The target is an Fe2OG dioxygenase domain-containing protein from Brassicaceae.

Target sequence: MRMMKHQGVEETEEELGMEVHTDRNMLTILCQNDVKDGLEVRARDNKRWIKANPSQDSSFIVLGGATLHVLLNCRVATGVHRVMRTGTKTRFSAGLFSVPKKDHLIYAPDEIVDAEHPRLFKPFDFEAYFQFTTEGPGRRDLAALRTYCGL

Starting minibinder sequence: LFKPLDKEMEQEFKMNVEDSSGKEQEAILKIKLESEGVLNLEIIMDGKVLGFEAEYVTSFSIVNIN

Predicted starting complex, target first:
Amino acid sequence: MRMMKHQGVEETEEELGMEVHTDRNMLTILCQNDVKDGLEVRARDNKRWIKANPSQDSSFIVLGGATLHVLLNCRVATGVHRVMRTGTKTRFSAGLFSVPKKDHLIYAPDEIVDAEHPRLFKPFDFEAYFQFTTEGPGRRDLAALRTYCGL
Amino acid sequence: LFKPLDKEMEQEFKMNVEDSSGKEQEAILKIKLESEGVLNLEIIMDGKVLGFEAEYVTSFSIVNIN
């Protein structure tokens, strides 16, 4: 279990609390306190940031990781996100991180592979991919996954 | 917050995927949390149902007010 805290800034100054990245896993499900505009998600146009503002206490933010991108044969974008420090409150979050079962290879199922959607990634092992990005000159985006897979 | 520890929980989300022409289409993501650290994903797209079984890890932030 990992503990996370992002301290608020004294004034209305914005400050980067967590660098831009994607998660390596399948899904990340977040619940955060009622803090102004901390989590931002990259828009599909890759030019704008969208502020993730849950409307209710029971609202969740769901982010797709690199593994899900491969499982769906690249037909879903990864959740590129960052954490900004805005306002003076301390940000708190709780997270659930889904990971592939040990020793299962990751690849798009045959059901979604056809002539119009050829399989783009060769099967890979999540644990080995995770170690590659953690111990080496690791990257937290699809570029690192493509490098690992020889693409 | 959801409470996966007491019983199975299931939630449904809408997500966007691309069709063969590059246009967005809507897909359904079903997430089911089960006991024993198991998470089931069911993704419905192109009229097909894709099932994935995964493990999960939880985390939470601890408040430090001082």

Nothing here is measured in a lab: every structure and every outcome is a computed prediction.

Problem: Is predicted binding impaired by the binder substitutions E24D and A54I?

Solution: Yes, impaired, so the starting sequence remains the working design. Binder E24 forms a salt bridge with target R44, and the small A54 rests against target M26. Aspartate shortens the acid's reach, while isoleucine may crowd the methionine. The new design has no reliable placement on the target, so both explanations are guesses.

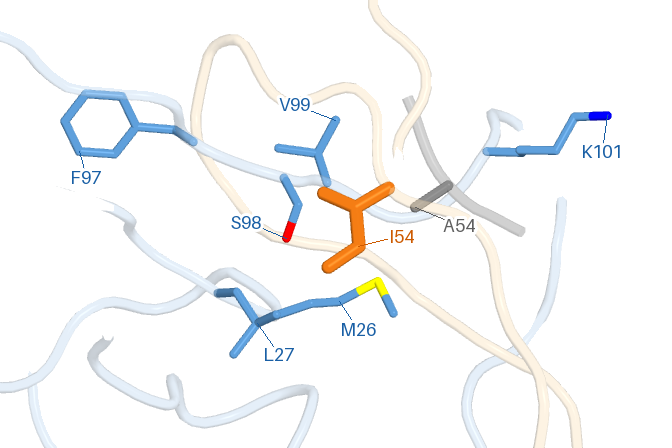
A54I overlaid on the earlier pose, with the old side chain gray, the new one orange, and target residues including M26, L27 and V99 blue. These views use one predicted model apiece and draw its polar contacts as dashes; the text counts only contacts that most of the models share.

Problem: Choose one label for the predicted effect of E18I with F52Y: beneficial, detrimental, or neutral.

Solution: Detrimental. Binder E18 hydrogen-bonds to target R75 through the backbone, and F52 sits among the target's hydrophobic M26, L71, L72 and P109. One substitution removes a charge beside an arginine, and the other brings a hydroxyl to a greasy patch. With the resulting pose uncertain, neither can be singled out.

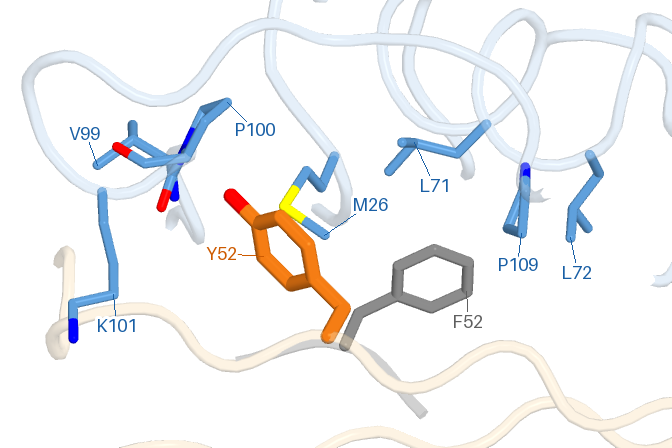
F52Y overlaid on the earlier pose, near target M26, L71, L72 and P109.

Problem: Suppose someone swaps in E18I with F52L. Would that be an upgrade for predicted binding?

Solution: No, a downgrade. Leucine keeps binder position 52 hydrophobic but lacks the broad ring that spans target M26 and L71. Again the binder cannot be placed with confidence. E18I is common to this design and the previous one, which makes it a suspect, though position 52 also changes in both.

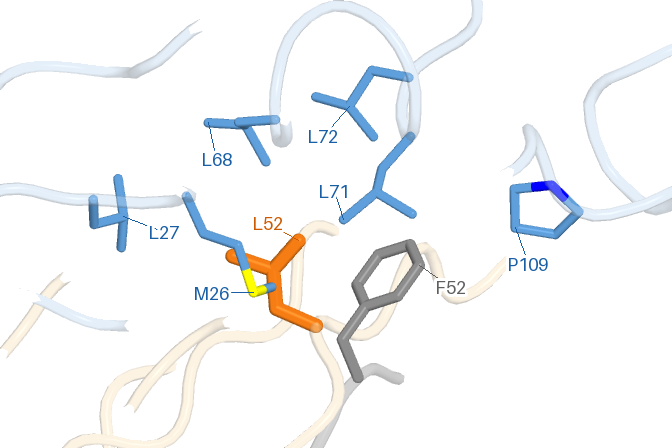
F52L overlaid on the earlier pose, near target M26, L71, L72 and P109.

Problem: Is predicted binding impaired by D46W, L50F and Y56F together?

Solution: Yes, impaired. Tryptophan cannot make the salt bridge that binder loop residue D46 forms with target R75. L50F adds bulk against target I112, and Y56F removes the hydroxyl from a ring lying on target L96. The lost charge pair is a plausible cost, but there is no dependable structure to check it against.

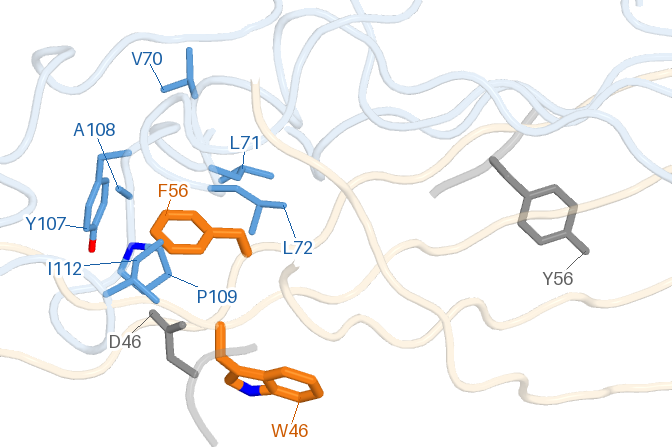
Y56F and D46W overlaid on the earlier pose, with target L71, L72, P109 and I112 among the residues drawn.

Problem: Is E53I with F60L predicted to be beneficial, detrimental, or neutral?

Solution: Detrimental. Both positions lie on the binder's fourth strand, which pairs with a target strand. E53 makes a salt bridge with target K101, and binder F60 covers target M1 and A94. Giving up the charge or the ring could loosen this stretch, although the new contacts remain unresolved.

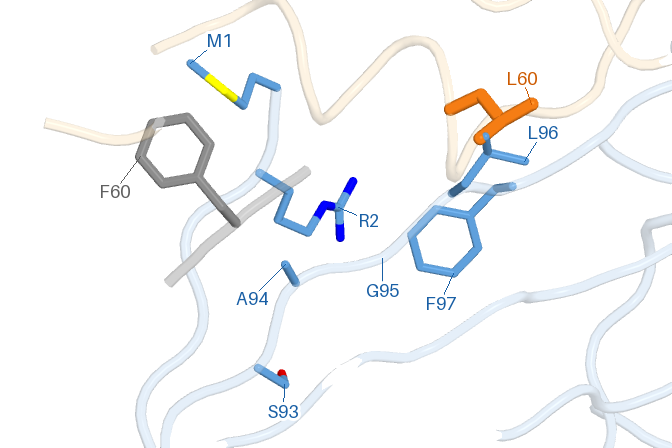
F60L overlaid on the earlier pose, near target M1, R2 and A94.

Problem: Would swapping in E24G, L39A and S59R upgrade predicted binding?

Solution: No, more of a wash, and the working design stays as it is. Glycine gives up the salt bridge to target R44, and alanine loses a faint touch on target L96 and S98. Binder R59 keeps the backbone hydrogen bond to target G95 while trading contact with target R2 for F97. Either the R44 bridge is dispensable here or another change offsets its loss.

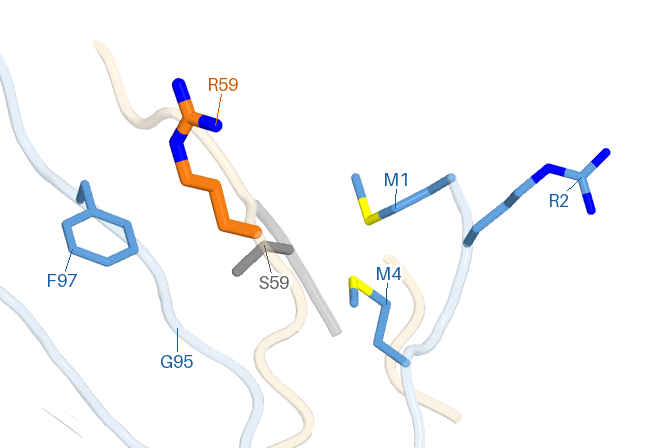
S59R with target R2, M4, G95 and F97.

Problem: Is predicted binding impaired by I43V and E55A?

Solution: Yes, impaired. Binder I43 touches L72 on a target helix, and valine is one carbon smaller. E55 bonds backbone to backbone with target V99 and lays its side chain against target K101. Alanine could keep that hydrogen bond but offers the lysine little. No trustworthy pose emerges to show which trimming matters.

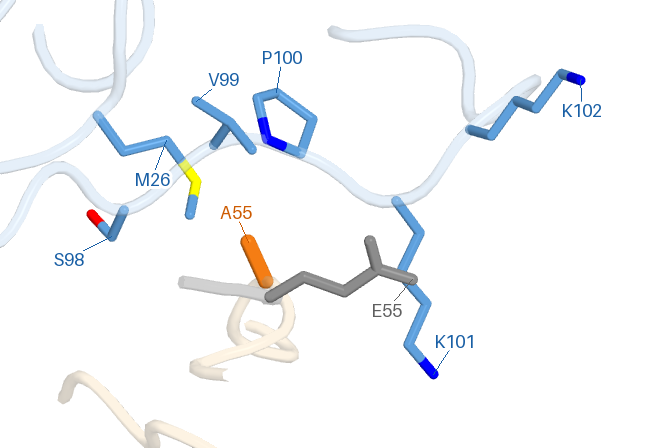
E55A with target V99, P100, K101 and K102.

Problem: Choose a label for the predicted effect of F2M, Q11Y and L41V: beneficial, detrimental, or neutral.

Solution: Neutral, and the substitutions are not kept. In the working design, binder F2 has no consistent partner, Q11 only grazes target F60, and L41 meets target L27. Valine at least keeps that last position hydrophobic. The new pose is uncertain, so contacts cannot explain the tie.

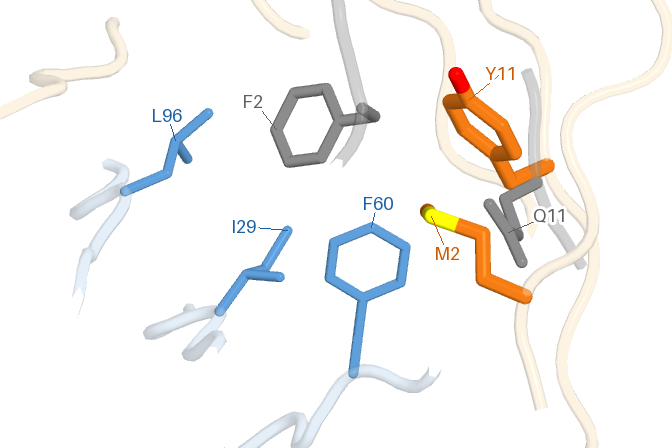
F2M and Q11Y overlaid on the earlier pose, with target I29, F60 and L96.

Problem: Suppose someone swaps in Q11E, S20T and E55D. Is that a predicted upgrade?

Solution: No, another wash, leaving the working design unchanged. Binder E11 loses the light contact with target F60, while T20 settles against target H117 and gains a backbone hydrogen bond to it. D55 keeps its bond to target V99 and forms a salt bridge with target K101, but binder E53 loses its own. The lysine seems simply to change partners.

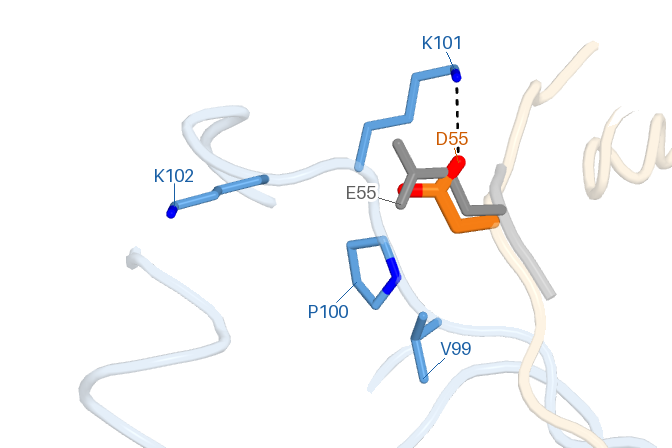
E55D with target V99, P100, K101 and K102.

Problem: Is predicted binding impaired by L29E and L41D?

Solution: Yes, impaired. These binder leucines, on the second and third strands, both press against target L27. Burying acids against a hydrocarbon side chain strips them of water without supplying an opposite charge. That is the likely trouble, though the design yields no clear pose.

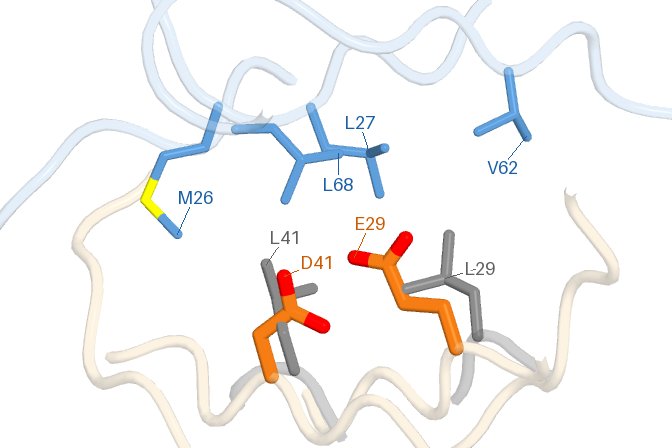
L29E and L41D with target M26, L27, V62 and L68.

Problem: Which label fits the predicted effect of E24D with E55P: beneficial, detrimental, or neutral?

Solution: Detrimental. Proline has no backbone NH and fits poorly in a paired strand, so it probably disturbs the bonding between binder position 55 and target V99. The shorter D24 may also struggle to reach target R44, although the design with glycine there held level. The binder's placement is too doubtful to confirm either idea.

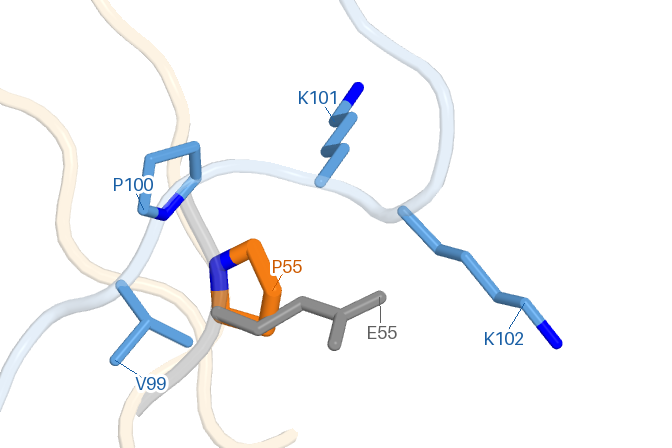
E55P with target V99, P100, K101 and K102.

Problem: Would swapping in L29I and L41R be an upgrade for predicted binding?

Solution: No, a downgrade, with no settled pose. Both original leucines contact target L27. Isoleucine preserves the hydrophobic character, whereas arginine introduces a long, charged side chain. Both designs with a charge at binder position 41 fare worse and the one with valine does not, suggesting that the site prefers something nonpolar.

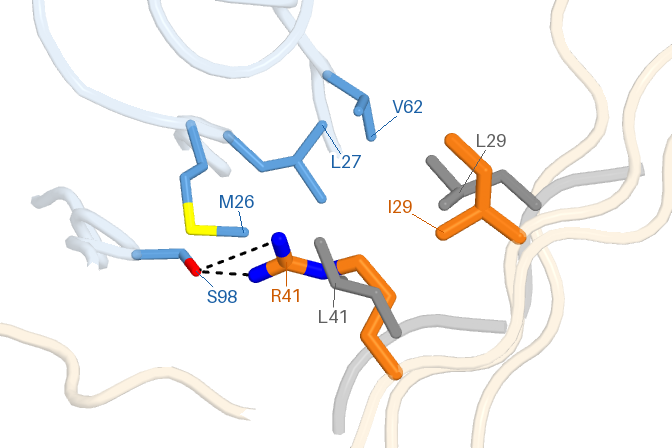
L41R and L29I with target M26, L27, V62 and S98.

Problem: Is predicted binding impaired by L1S and L29I?

Solution: Not at all; it's greatly enhanced, and this becomes the working design. Binder S1 drops a marginal contact with target C31, and I29 still meets target L27. The pose shifts, bringing binder F13 onto target I29 and binder M15 onto target V76. In exchange, binder F52 leaves target L72, binder F60 leaves target A94, and binder E18 loses a hydrogen bond to target R75.

Isoleucine's branched side chain favors strands and may help seat the sheet, but L1S could equally contribute. The result also points to L41R as the likelier liability in the previous design.

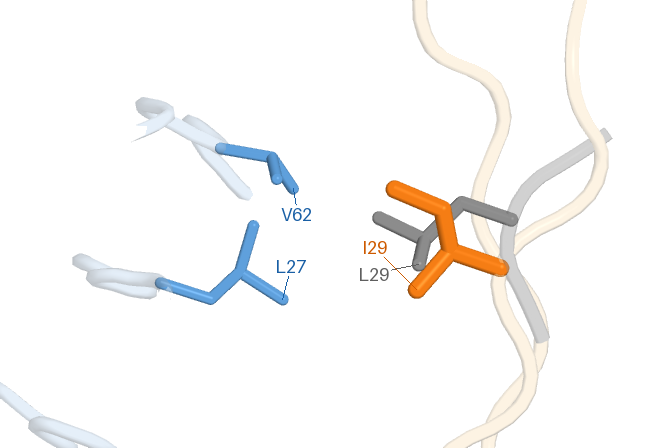
L29I with target L27 and V62.

Problem: Choose a label for the predicted effect of S61D with I65L: beneficial, detrimental, or neutral.

Solution: Neutral, so neither is carried forward. Binder D61 retains the backbone bond to target S93 and adds contact with target M4. Near the binder's end, I65 touches target R85, while L65 also reaches target D37 and R91 and bonds to the backbone of target K89. Binder F52 regains target L72 as well. These extra contacts bring no clear predicted benefit.

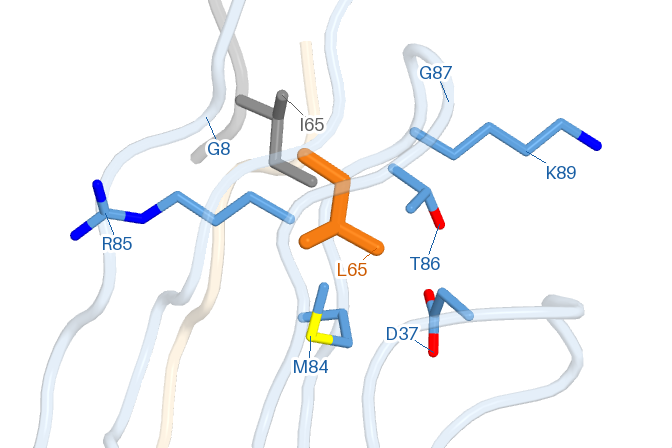
I65L with target D37, R85, G87 and K89.

Problem: Suppose someone swaps in N16D, S59T and I65Q. Would predicted binding get an upgrade?

Solution: Yes, an upgrade, and all three enter the working design. Binder T59 keeps the backbone bond to target G95 and adds contact with target F97. Threonine suits strands and offers the ring a methyl group, but arginine also reached F97 in a design that did not improve, so that contact alone is an incomplete explanation.

Binder N16 brushes target R44, R75 and V76, while D16 brushes only V76, though its charge may suit the nearby arginines. Q65 lets go of target R85, and binder L50 picks up target P109. The credit belongs to the combination.

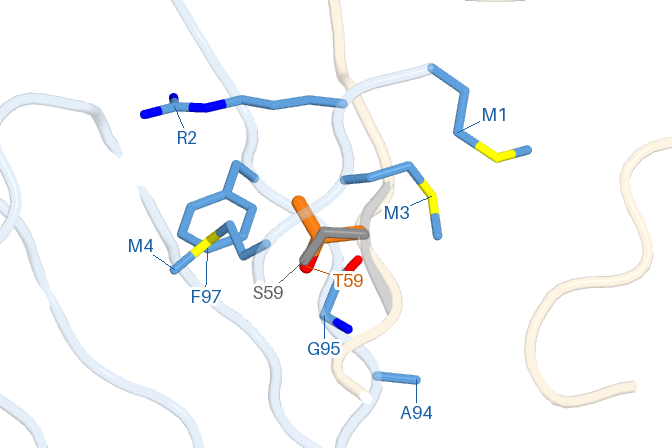
S59T with target M3, A94, G95 and F97.

Problem: Is predicted binding impaired by E18R and L50M?

Solution: Yes, impaired. Binder R18 keeps the backbone bond to target R75 but no longer nestles against that residue, plausibly because like charges repel. M50 retains target P109, E111 and I112 and adds L72. Elsewhere, binder F13 loses target F60, and binder E24 loses its close packing with target R44. Every design replacing E18 so far has fared worse, always alongside another substitution.

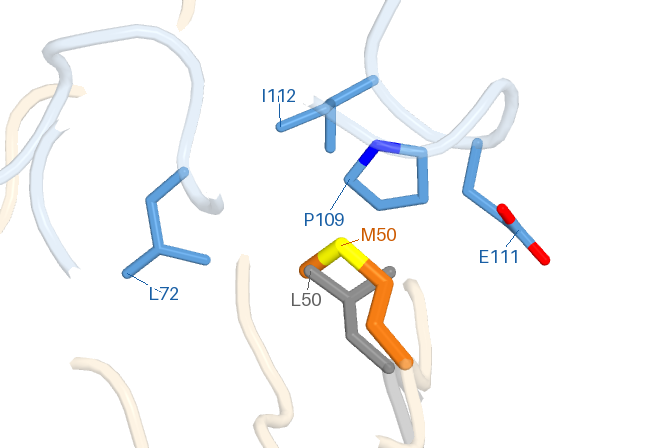
L50M with target L72, P109, E111 and I112.

Problem: Is F52Y with V57K predicted to be beneficial, detrimental, or neutral?

Solution: Neutral, and the working design stands. Binder Y52 stays against target M26 and L71, losing P109 but hydrogen-bonding to the L71 backbone. K57 keeps the backbone bond to target F97 without valine's snug contact. Binder E24 and F60 also ease away from target R44 and F92, respectively. Tyrosine appears tolerable here, which adds suspicion to E18I in the earlier pairing, although the background differs.

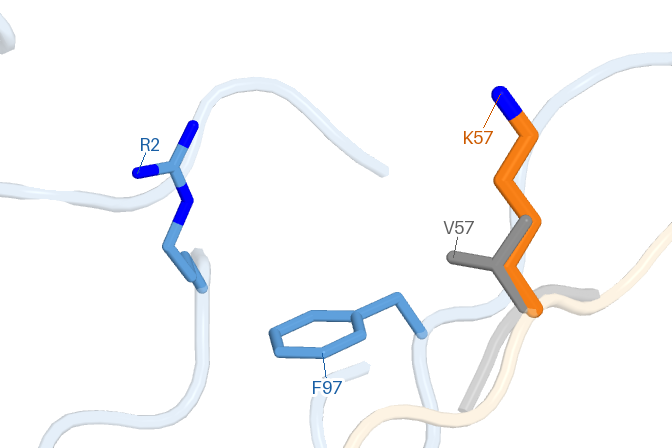
V57K with target R2 and F97.

Problem: Would swapping in L5F and I62K upgrade predicted binding?

Solution: Yes, an upgrade, and this is the new working design. Binder L5, in the N-terminal loop, has no steady partner, but F5 spreads across target I29, F60, A94, G95 and L96. Its neighbors engage too, with binder F2 meeting target S93 and binder P4 meeting target C31 and A94. The ring plausibly anchors the loop on this nonpolar surface.

Binder K62 keeps isoleucine's contact with target F92 and extends to target T90, so it may share the credit. Binder E24 sits less closely against target R44.

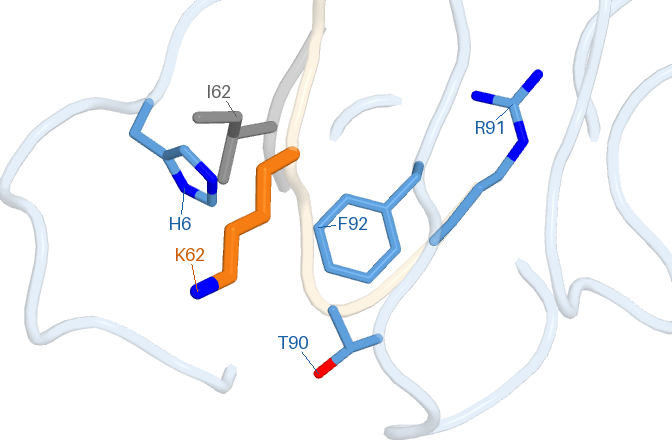
I62K with target H6, T90, R91 and F92.

Problem: Is predicted binding impaired by F5L, L39R and L50M?

Solution: Yes, severely, and none is kept. Back as leucine, binder position 5 loses its whole patch on the target. Binder F2 slips off target C31 and S93, and P4 also leaves C31. R39 loses leucine's contact with target S98, while M50 keeps the same partners as L50. New contacts elsewhere, such as binder M15 with target L68, do not compensate. The result supports F5 as an anchor, but L39R and L50M may add to the damage.

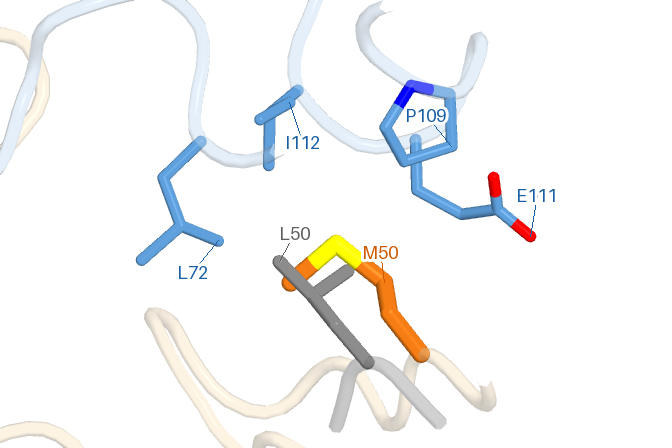
L50M with target L72, P109, E111 and I112.

The best design overall carries L1S, L5F, N16D, L29I, S59T, I62K and I65Q. It is predicted to bind far better than the start, with a confidently modelled interface.

Final sequence: SFKPFDKEMEQEFKMDVEDSSGKEQEAIIKIKLESEGVLNLEIIMDGKVLGFEAEYVTTFSKVNQN

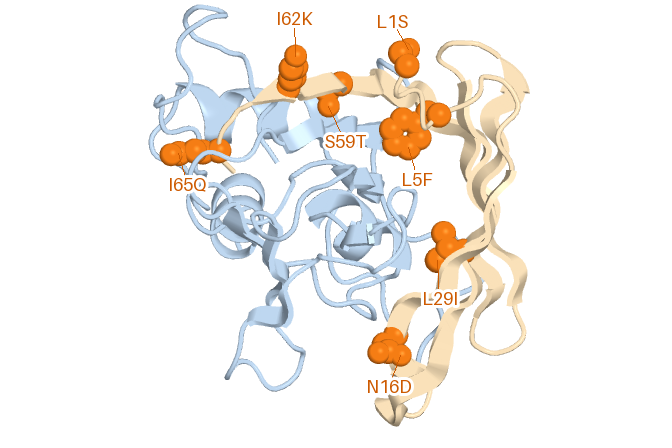
The whole final complex, with the target pale blue, the binder pale orange, and side chains that differ from the start as orange spheres.

Against this target, the predictions favor a binder that extends its sheet. Binder positions 55, 57, 59, 61 and 63 make backbone hydrogen bonds to target V99, F97, G95, S93 and R91, respectively. This stretch appears to accept several side chains, with threonine at 59 and lysine at 62 in the best design, but proline is best avoided.

They also favor hydrophobic cover for the neighboring surfaces. Binder F2, P4, F5 and F13 share the patch around target I29, C31, F60 and A94, where an aromatic ring at position 5 looks especially useful. Binder I43, M45, L50 and F52 cover the region around target L71, L72 and P109. Positions 29 and 41, which start out against target L27, do best uncharged.

Around the edges, the predictions favor acids facing the target's basic residues: binder D16 and E24 at target R44, E18 and D46 at target R75, and E53 and E55 at target K101. The designs that fare worse often remove or reverse these charges, or put a charge where a leucine meets the target. Because substitutions always arrive in groups, each of these preferences remains an inference.